The target is the small ribosomal subunit biogenesis GTPase RsgA.

Target sequence: MIGVIVKGIGGFYFVKVDDKVYRCKARGIFRKEGIVPRVGDEVSIVVQEGQESVIDRIFPRRNEFLRPAIANVDRLIIVMAAMRPEPNLTILDRFLVMAEQHRTSVVICLNKIDLDNGEVRRVFAETYKTVYPLVFTSTVTGDGIQTLKGLMAGKKCCFAGPSGVGKSNLLNRLEGRVIAETGEISNKSQRGKHTTRHVELYELEGGGLVFDTPGFTSFDILEAEEDQLAYLYPEMVPLIGKCRYDNCRHLAEPDCRIRDAVASGSIHRSRYESYCSQMKEIQEKRKYQ

Starting minibinder: MDEEKRDRLLEKIRKLSRRIIEKYGDKLDGEDARRFIKNIDNAEKFFILHGVGSKNPEELLKELEKRKKEVEDPILKEYYEEAIEIVEEYRD

Computed backbone of the complex, before any changes:
Amino acid sequence: MIGVIVKGIGGFYFVKVDDKVYRCKARGIFRKEGIVPRVGDEVSIVVQEGQESVIDRIFPRRNEFLRPAIANVDRLIIVMAAMRPEPNLTILDRFLVMAEQHRTSVVICLNKIDLDNGEVRRVFAETYKTVYPLVFTSTVTGDGIQTLKGLMAGKKCCFAGPSGVGKSNLLNRLEGRVIAETGEISNKSQRGKHTTRHVELYELEGGGLVFDTPGFTSFDILEAEEDQLAYLYPEMVPLIGKCRYDNCRHLAEPDCRIRDAVASGSIHRSRYESYCSQMKEIQEKRKYQ
Amino acid sequence: MDEEKRDRLLEKIRKLSRRIIEKYGDKLDGEDARRFIKNIDNAEKFFILHGVGSKNPEELLKELEKRKKEVEDPILKEYYEEAIEIVEEYRD
């Protein structure tokens, strides 16, 4: 049977297969190989009548994160608020770079649009609409909630974004529920899904799973080298290798295709400014190493 | 387009995405496989964004035809061709 680890606690792993959850032990070989099953792992299980079910195989992870310890995030929903707090595009661009580093598909969600007179939506559309999927939402009016549900259906999703942008309100609007099929954990309440002690997947009405985690509130650029950063900007990728100089870092070099694209407006200036700031950070870190 | 029809269309598109990945995914390795899966995921998100926001199947078909013309990858063209056929089935 093939399923998804939705929770790990007390040395047991709870694996969802269709509409059923199996309490499983992991084989000792995984510990010997240094493999720790994570919430979000896709696994093969052996179900035995009257005995403990066993995780037989852990399939290769498409992506993974250390904090929280999760795997196979199909879509990262990066939430910004139109107001209170005002959106910081530098912070958003850091989330986007992190998602690219971890090979994670992204949806940008601009929340609280009921507070926006249209100006913030226009800025987001100009900056991101041609680069990333962009959804405008309000939990007050219900705008965009059906679109967000459609993007999350059948996927393992995780929220990210600064504090106060409405991630919890969006989750409540999506009406997620605790996955508790085994009977030993049937008393699990929604009270536990907002704790910081462990991660689990909740099932959304209409299909789809969401990681119930404190979320990603910030990210650092820890792994990108100078020659890798431009590959983490999707709008830059088609232009890499087309500059006059083979080792162009797209900062001040003459005849740079990426800087030409910024000048023409096909790459938004704020995206390039984030690139330059992040490149400076990478260079500063290298100095002290 | 009513909510039930829309939900069935979205489910068919998700099935199309899985079918295309299964058809071609085993024939690729490394970065080619990752890029392929990323491209199919982007096409699915495109469909969902326009499918939920479109007022009628004609609007959705117009956007799908436009996107089909813009892509160069023959597998993505196949994806959009099948997506168009799926939407055609729901045209009243």

Every structure and binding outcome here is a computational prediction, and none comes from an experiment.

## Candidate 1

Problem: What does E3Q+R14F, in the binder's first helix, do to the starting design?

Solution: It ranks far worse. Binder Glu3 originally grazes target Gln146, and binder Arg14 grazes target Gly150 and Ala153. With both charges removed, the binder has no reliable placement, and such light contacts don't explain why.

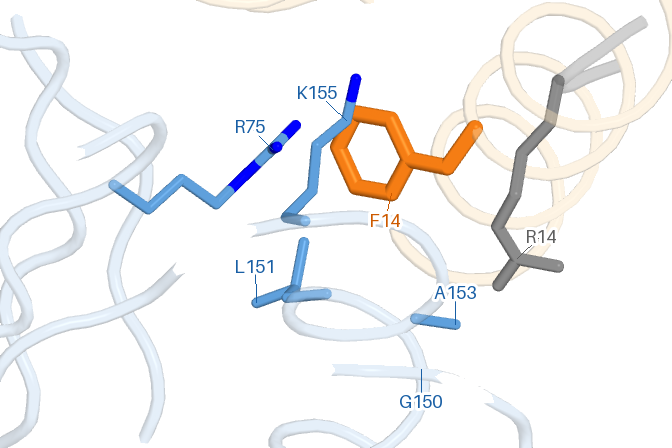
R14F near target Gly150, Leu151 and Ala153, with the old side chain gray, the new one orange and target residues blue. Dashes in these pictures mark polar contacts in a single prediction; some don't hold up in repeat predictions, and the text doesn't count them.

## Candidate 2

Problem: How does E3N+K45Y, spanning helices 1 and 2, compare with the start?

Solution: Predicted affinity is much lower. Binder Lys45 lies against target Arg75, Pro133 and Leu151 and hydrogen bonds to Ser105 and the Val106 backbone. The variant has no dependable pose. A rigid ring may fit poorly here, though E3N could also contribute.

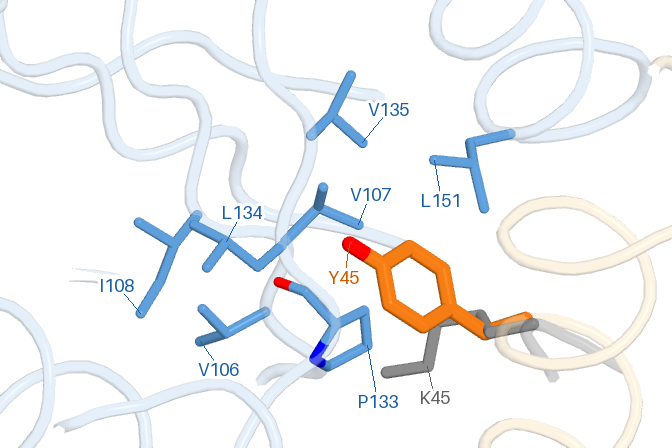
K45Y overlaid on the earlier pose, near target Val106, Pro133 and Leu151.

## Candidate 3

Problem: What happens with R6Y+I48V, also in helices 1 and 2?

Solution: The predicted effect is strongly negative, and the docking becomes uncertain. Binder Arg6 only brushes target Gln146, while binder Ile48 rests on target Gly150 and Leu151. Valine may be too short to cover that patch, but the two substitutions cannot be separated.

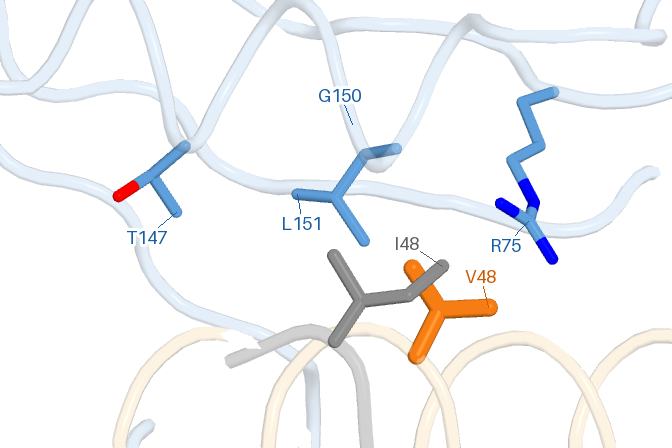
I48V beside target Thr147, Gly150 and Leu151.

## Candidate 4

Problem: What comes of K45G, which removes a side chain from helix 2?

Solution: It ranks far better and becomes the best design so far. Glycine gives up the lysine's hydrogen bonds and only skims target Arg75, Pro133 and Leu151, and the binder shifts.

Binder Glu31 gains a salt bridge to target Arg103. Binder Arg34 escapes that arginine's like charge, hydrogen bonds to the target's Arg61 backbone and leans on Arg62. Binder Asp41 loses its salt bridge to target Arg75 and its hydrogen bond to Ser105. The lysine, for all its contacts, may have blocked a better overall fit.

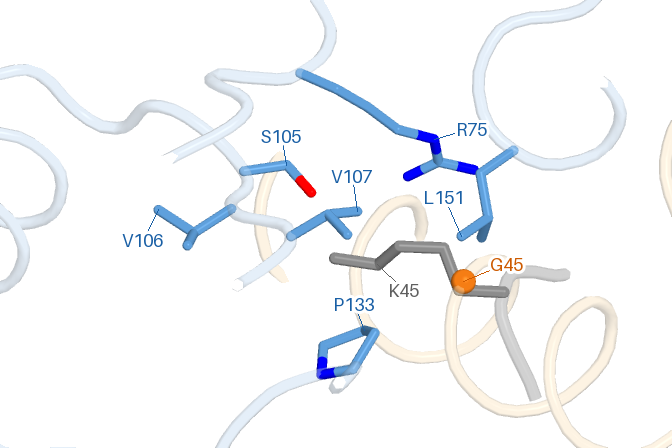
K45G among target Arg75, Ser105, Pro133 and Leu151.

## Candidate 5

Problem: With K45G carried forward, how does N42K in helix 2 fare?

Solution: This candidate ranks much lower. Binder Asn42 hydrogen bonds to target Ser105, whereas lysine reaches the target's Val131 backbone and lies against Tyr132. Binder Leu49 also gains contact with target Val135, but these additions apparently cannot replace the short amide's bond.

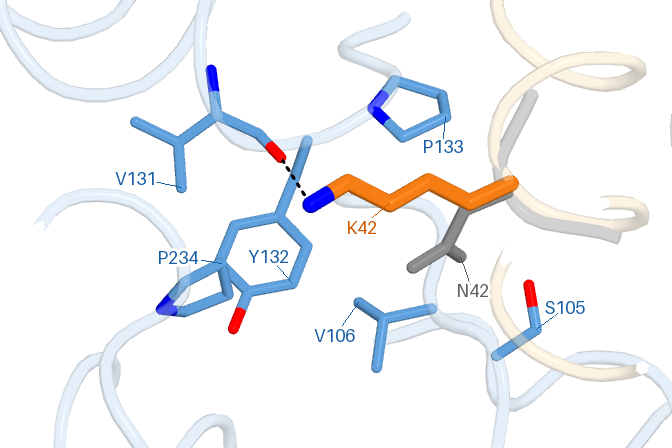
N42K with target Ser105, Val131 and Tyr132.

## Candidate 6

Problem: Does R67Q, in helix 3, change the prediction?

Solution: Yes, it ranks far worse. Binder Arg67 makes only glancing contact with target Thr130, yet the neutral glutamine leaves no trustworthy pose. The contacts don't account for this.

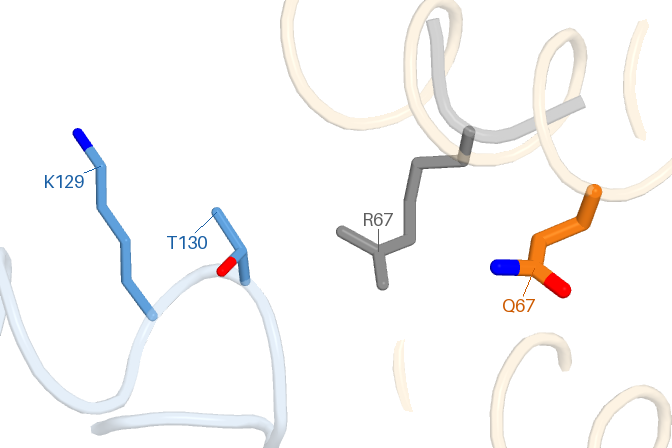
R67Q overlaid on the earlier pose, near target Lys129 and Thr130.

## Candidate 7

Problem: What about a ring at the same position, R67H?

Solution: Predicted affinity is again much lower, with no settled placement. Histidine is shorter than arginine and mostly neutral, so reach or charge may matter near target Thr130.

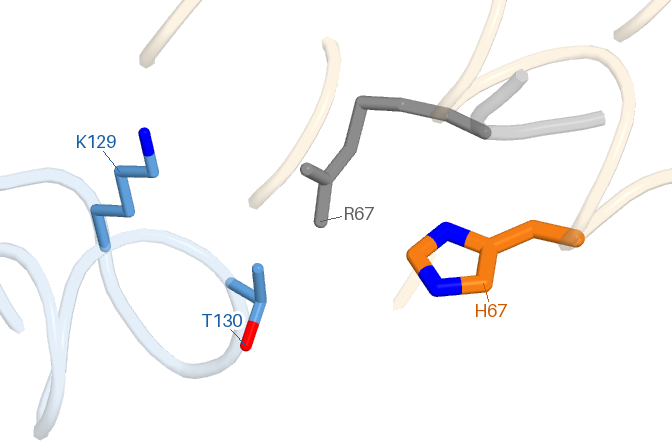
R67H overlaid on the earlier pose, beside target Lys129 and Thr130.

## Candidate 8

Problem: How does helix 2 respond to G45W?

Solution: The design ranks far lower. Binder Gly45 sits lightly by target Arg75, Pro133 and Leu151, and with tryptophan no convincing complex forms in the model. The large ring probably lacks room.

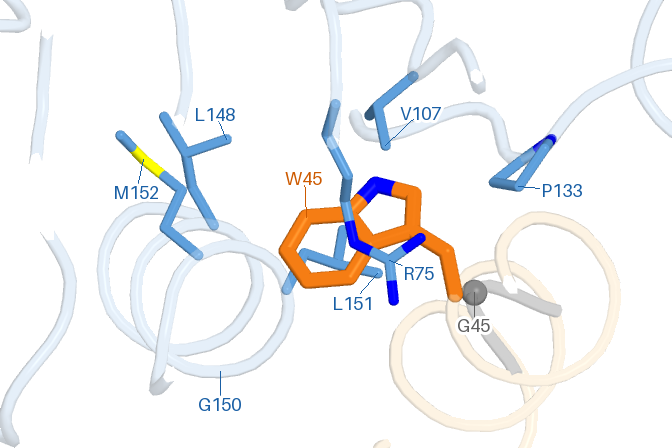
G45W overlaid on the earlier pose, among target Arg75, Pro133 and Leu151.

## Candidate 9

Problem: What does F46Y, adding a hydroxyl on helix 2, do?

Solution: Its predicted effect is strongly negative. Binder Phe46 nestles against target Val131, Tyr132 and Pro133. Tyrosine keeps the packing on the latter two and hydrogen bonds to the Val131 and Tyr132 backbone. Elsewhere, binder Arg34 loses its bond to target Arg61, and binder Ile37 leaves target Arg62. Accommodating the hydroxyl may pull that stretch of helix away.

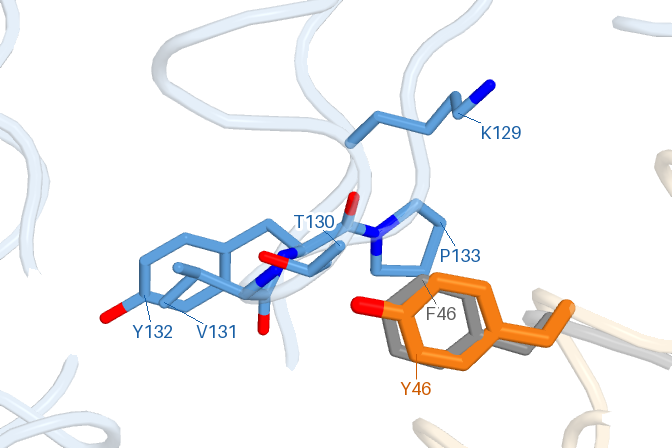
F46Y against target Val131, Tyr132 and Pro133.

## Candidate 10

Problem: What follows from K38D, a charge reversal in helix 2?

Solution: It ranks much worse, and its pose is uncertain. Binder Lys38 forms a salt bridge with target Glu100 and runs along Arg103, Thr104 and Ser105. Aspartate likely swaps that attraction for repulsion and offers less surface for packing.

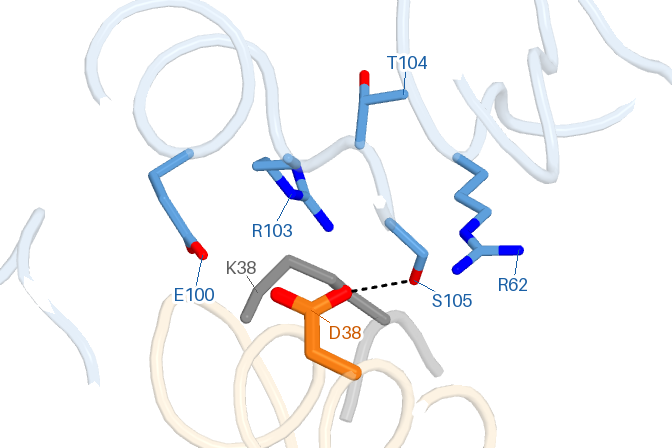
K38D near target Glu100, Arg103, Thr104 and Ser105.

## Candidate 11

Problem: Where does L49Y, further along helix 2, rank?

Solution: Far below the best design so far. Binder Leu49 makes nonpolar contact with target Pro133 and Leu134. The tyrosine variant cannot be placed reliably, perhaps because its side chain is too large or polar for this spot.

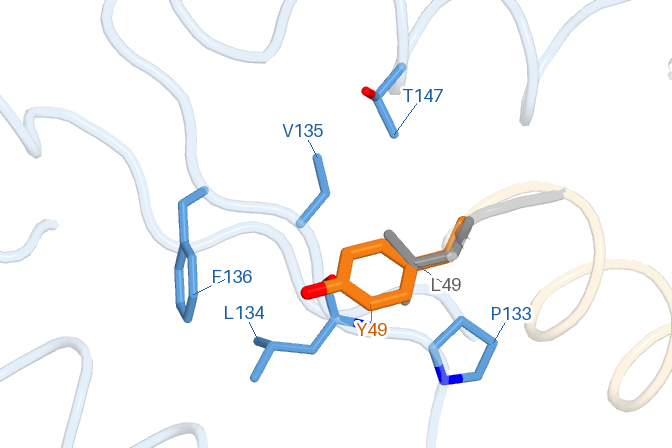
L49Y beside target Pro133, Leu134 and Val135.

## Candidate 12

Problem: How does E44D, exchanging one acid for another in helix 2, perform?

Solution: Predicted affinity is far lower, and no clear pose emerges. Binder Glu44 forms salt bridges with target Arg75 and Lys155. Aspartate keeps the charge but is one carbon shorter, which suggests that reach matters too.

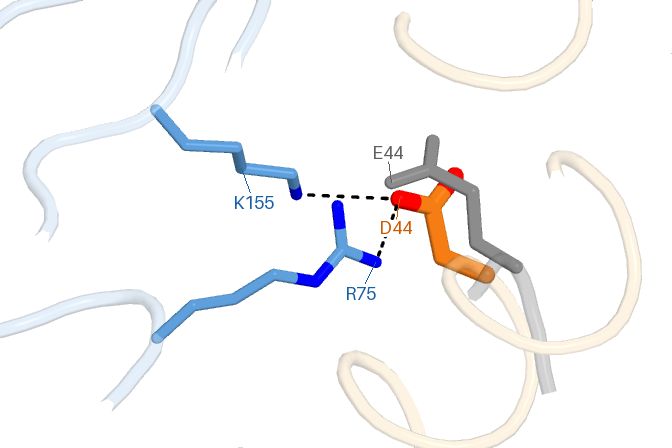
E44D with target Arg75 and Lys155.

## Candidate 13

Problem: What does the small amide of R67N do in helix 3?

Solution: The candidate ranks much lower and lacks a dependable pose. Like glutamine and histidine, asparagine sacrifices length and charge, though the arginine's faint contact with target Thr130 remains a poor explanation.

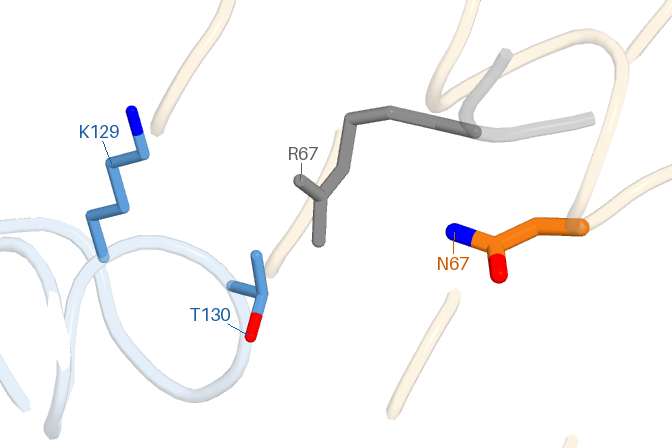
R67N overlaid on the earlier pose, near target Lys129 and Thr130.

## Candidate 14

Problem: What happens when G45E puts an acid on helix 2?

Solution: The predicted effect is large and negative. Binder Gly45 lies near target Arg75, a possible partner for glutamate, but also near the nonpolar Pro133 and Leu151. The docking becomes unreliable, consistent with a site too tight for a sizeable side chain.

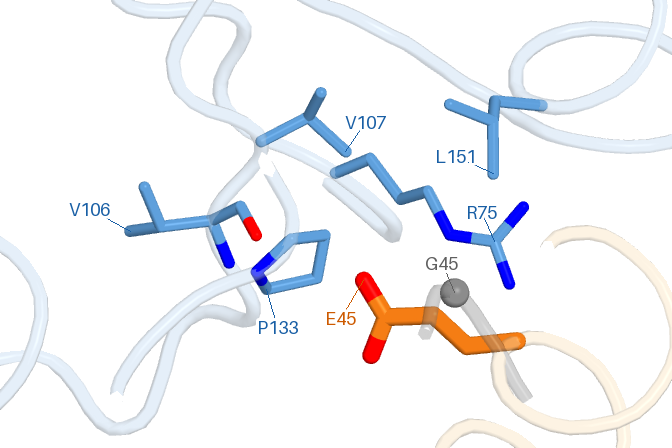
G45E among target Arg75, Pro133 and Leu151.

## Candidate 15

Problem: How does K27L+V52F, in helices 1 and 2, fare?

Solution: Predicted affinity is much higher, making this the best design so far. Binder Val52 touches only target Thr147, while phenylalanine spreads across Gln146, Thr147 and Gly150. Binder position 27 has no lasting target contact before or after. The ring's wider coverage of the target helix is a plausible cause, but neither substitution is tested alone.

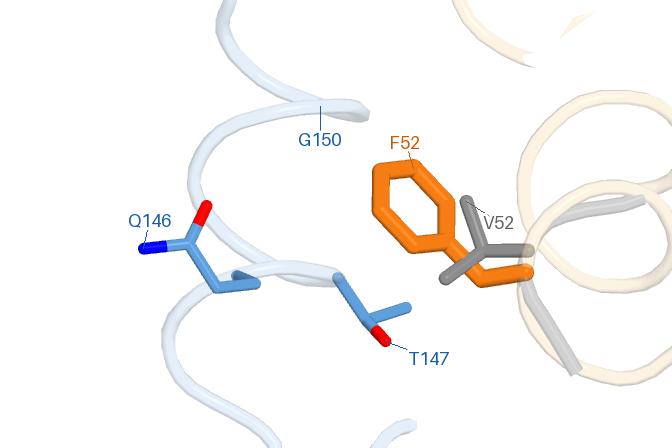
V52F against target Gln146, Thr147 and Gly150.

## Candidate 16

Problem: With K27L+K45G+V52F in place, what does R67Q do?

Solution: It ranks far worse here too. The arginine's slight touch on target Thr130 gives way to no persistent contact. Binder Lys38 loses its packing against target Glu100, and binder Asp41 loses a salt bridge to target Arg62, so the effect may be indirect.

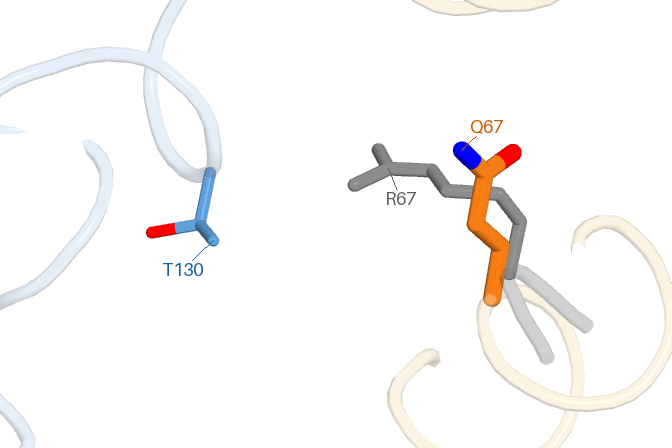
R67Q near target Thr130.

## Candidate 17

Problem: What is the effect of Y79W, a larger aromatic in helix 4?

Solution: The ranking is essentially unchanged, and the substitution is not kept. Neither binder Tyr79 nor its replacement consistently touches the target, which probably explains the indifference.

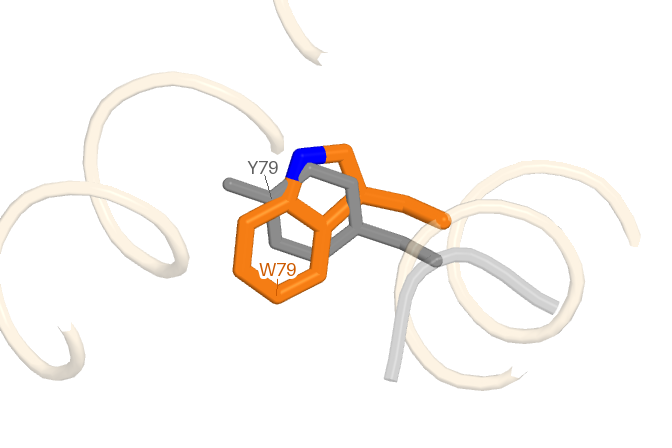
Y79W, with no target residue close enough to draw.

## The resulting design

The overall best is candidate 15, carrying K27L+K45G+V52F. It ranks far better than the start, and its interface is predicted with confidence.

Final sequence: MDEEKRDRLLEKIRKLSRRIIEKYGDLLDGEDARRFIKNIDNAEGFFILHGFGSKNPEELLKELEKRKKEVEDPILKEYYEEAIEIVEEYRD

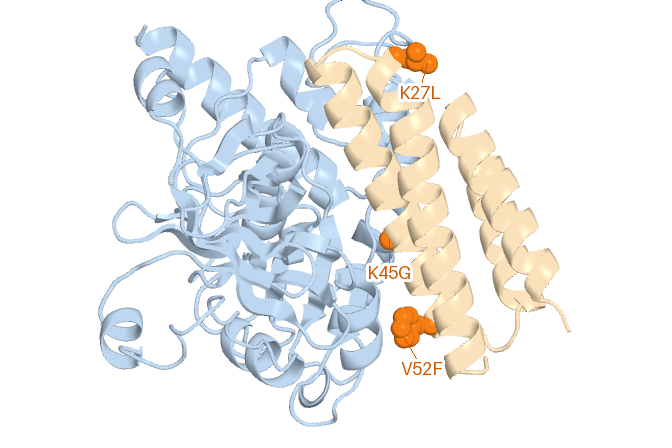
The final complex, with the target pale blue, the binder pale orange and side chains that differ from the start as orange spheres.

## What RsgA wants from a binder

The predictions favor an interface carried by binder helix 2, beginning with a polar stretch. Binder Glu31 pairs with target Arg103, binder Lys38 with target Glu100, binder Asp41 with target Arg62 and Lys155, and binder Glu44 with target Arg75 and Lys155. Binder Asn42 supplies a short amide for target Ser105 and the Val106 backbone. Binder Arg34 and, from helix 1, Arg14 hydrogen bond to the target backbone at Arg61 and Gly150, respectively.

Further along, the predictions favor glycine at binder position 45, followed by nonpolar side chains. Binder Phe46 and Leu49 cover the target surface around Pro133, while binder Ile48 and Phe52 cover the target helix from Gln146 to Leu151. The support for Phe52 comes only in combination with binder Leu27.

In the binder, the predictions disfavor bulk at 45, aspartate at 38 or 44, lysine at 42, and tyrosine at 46 or 49. They also favor keeping binder Arg67, despite how little of the target it touches.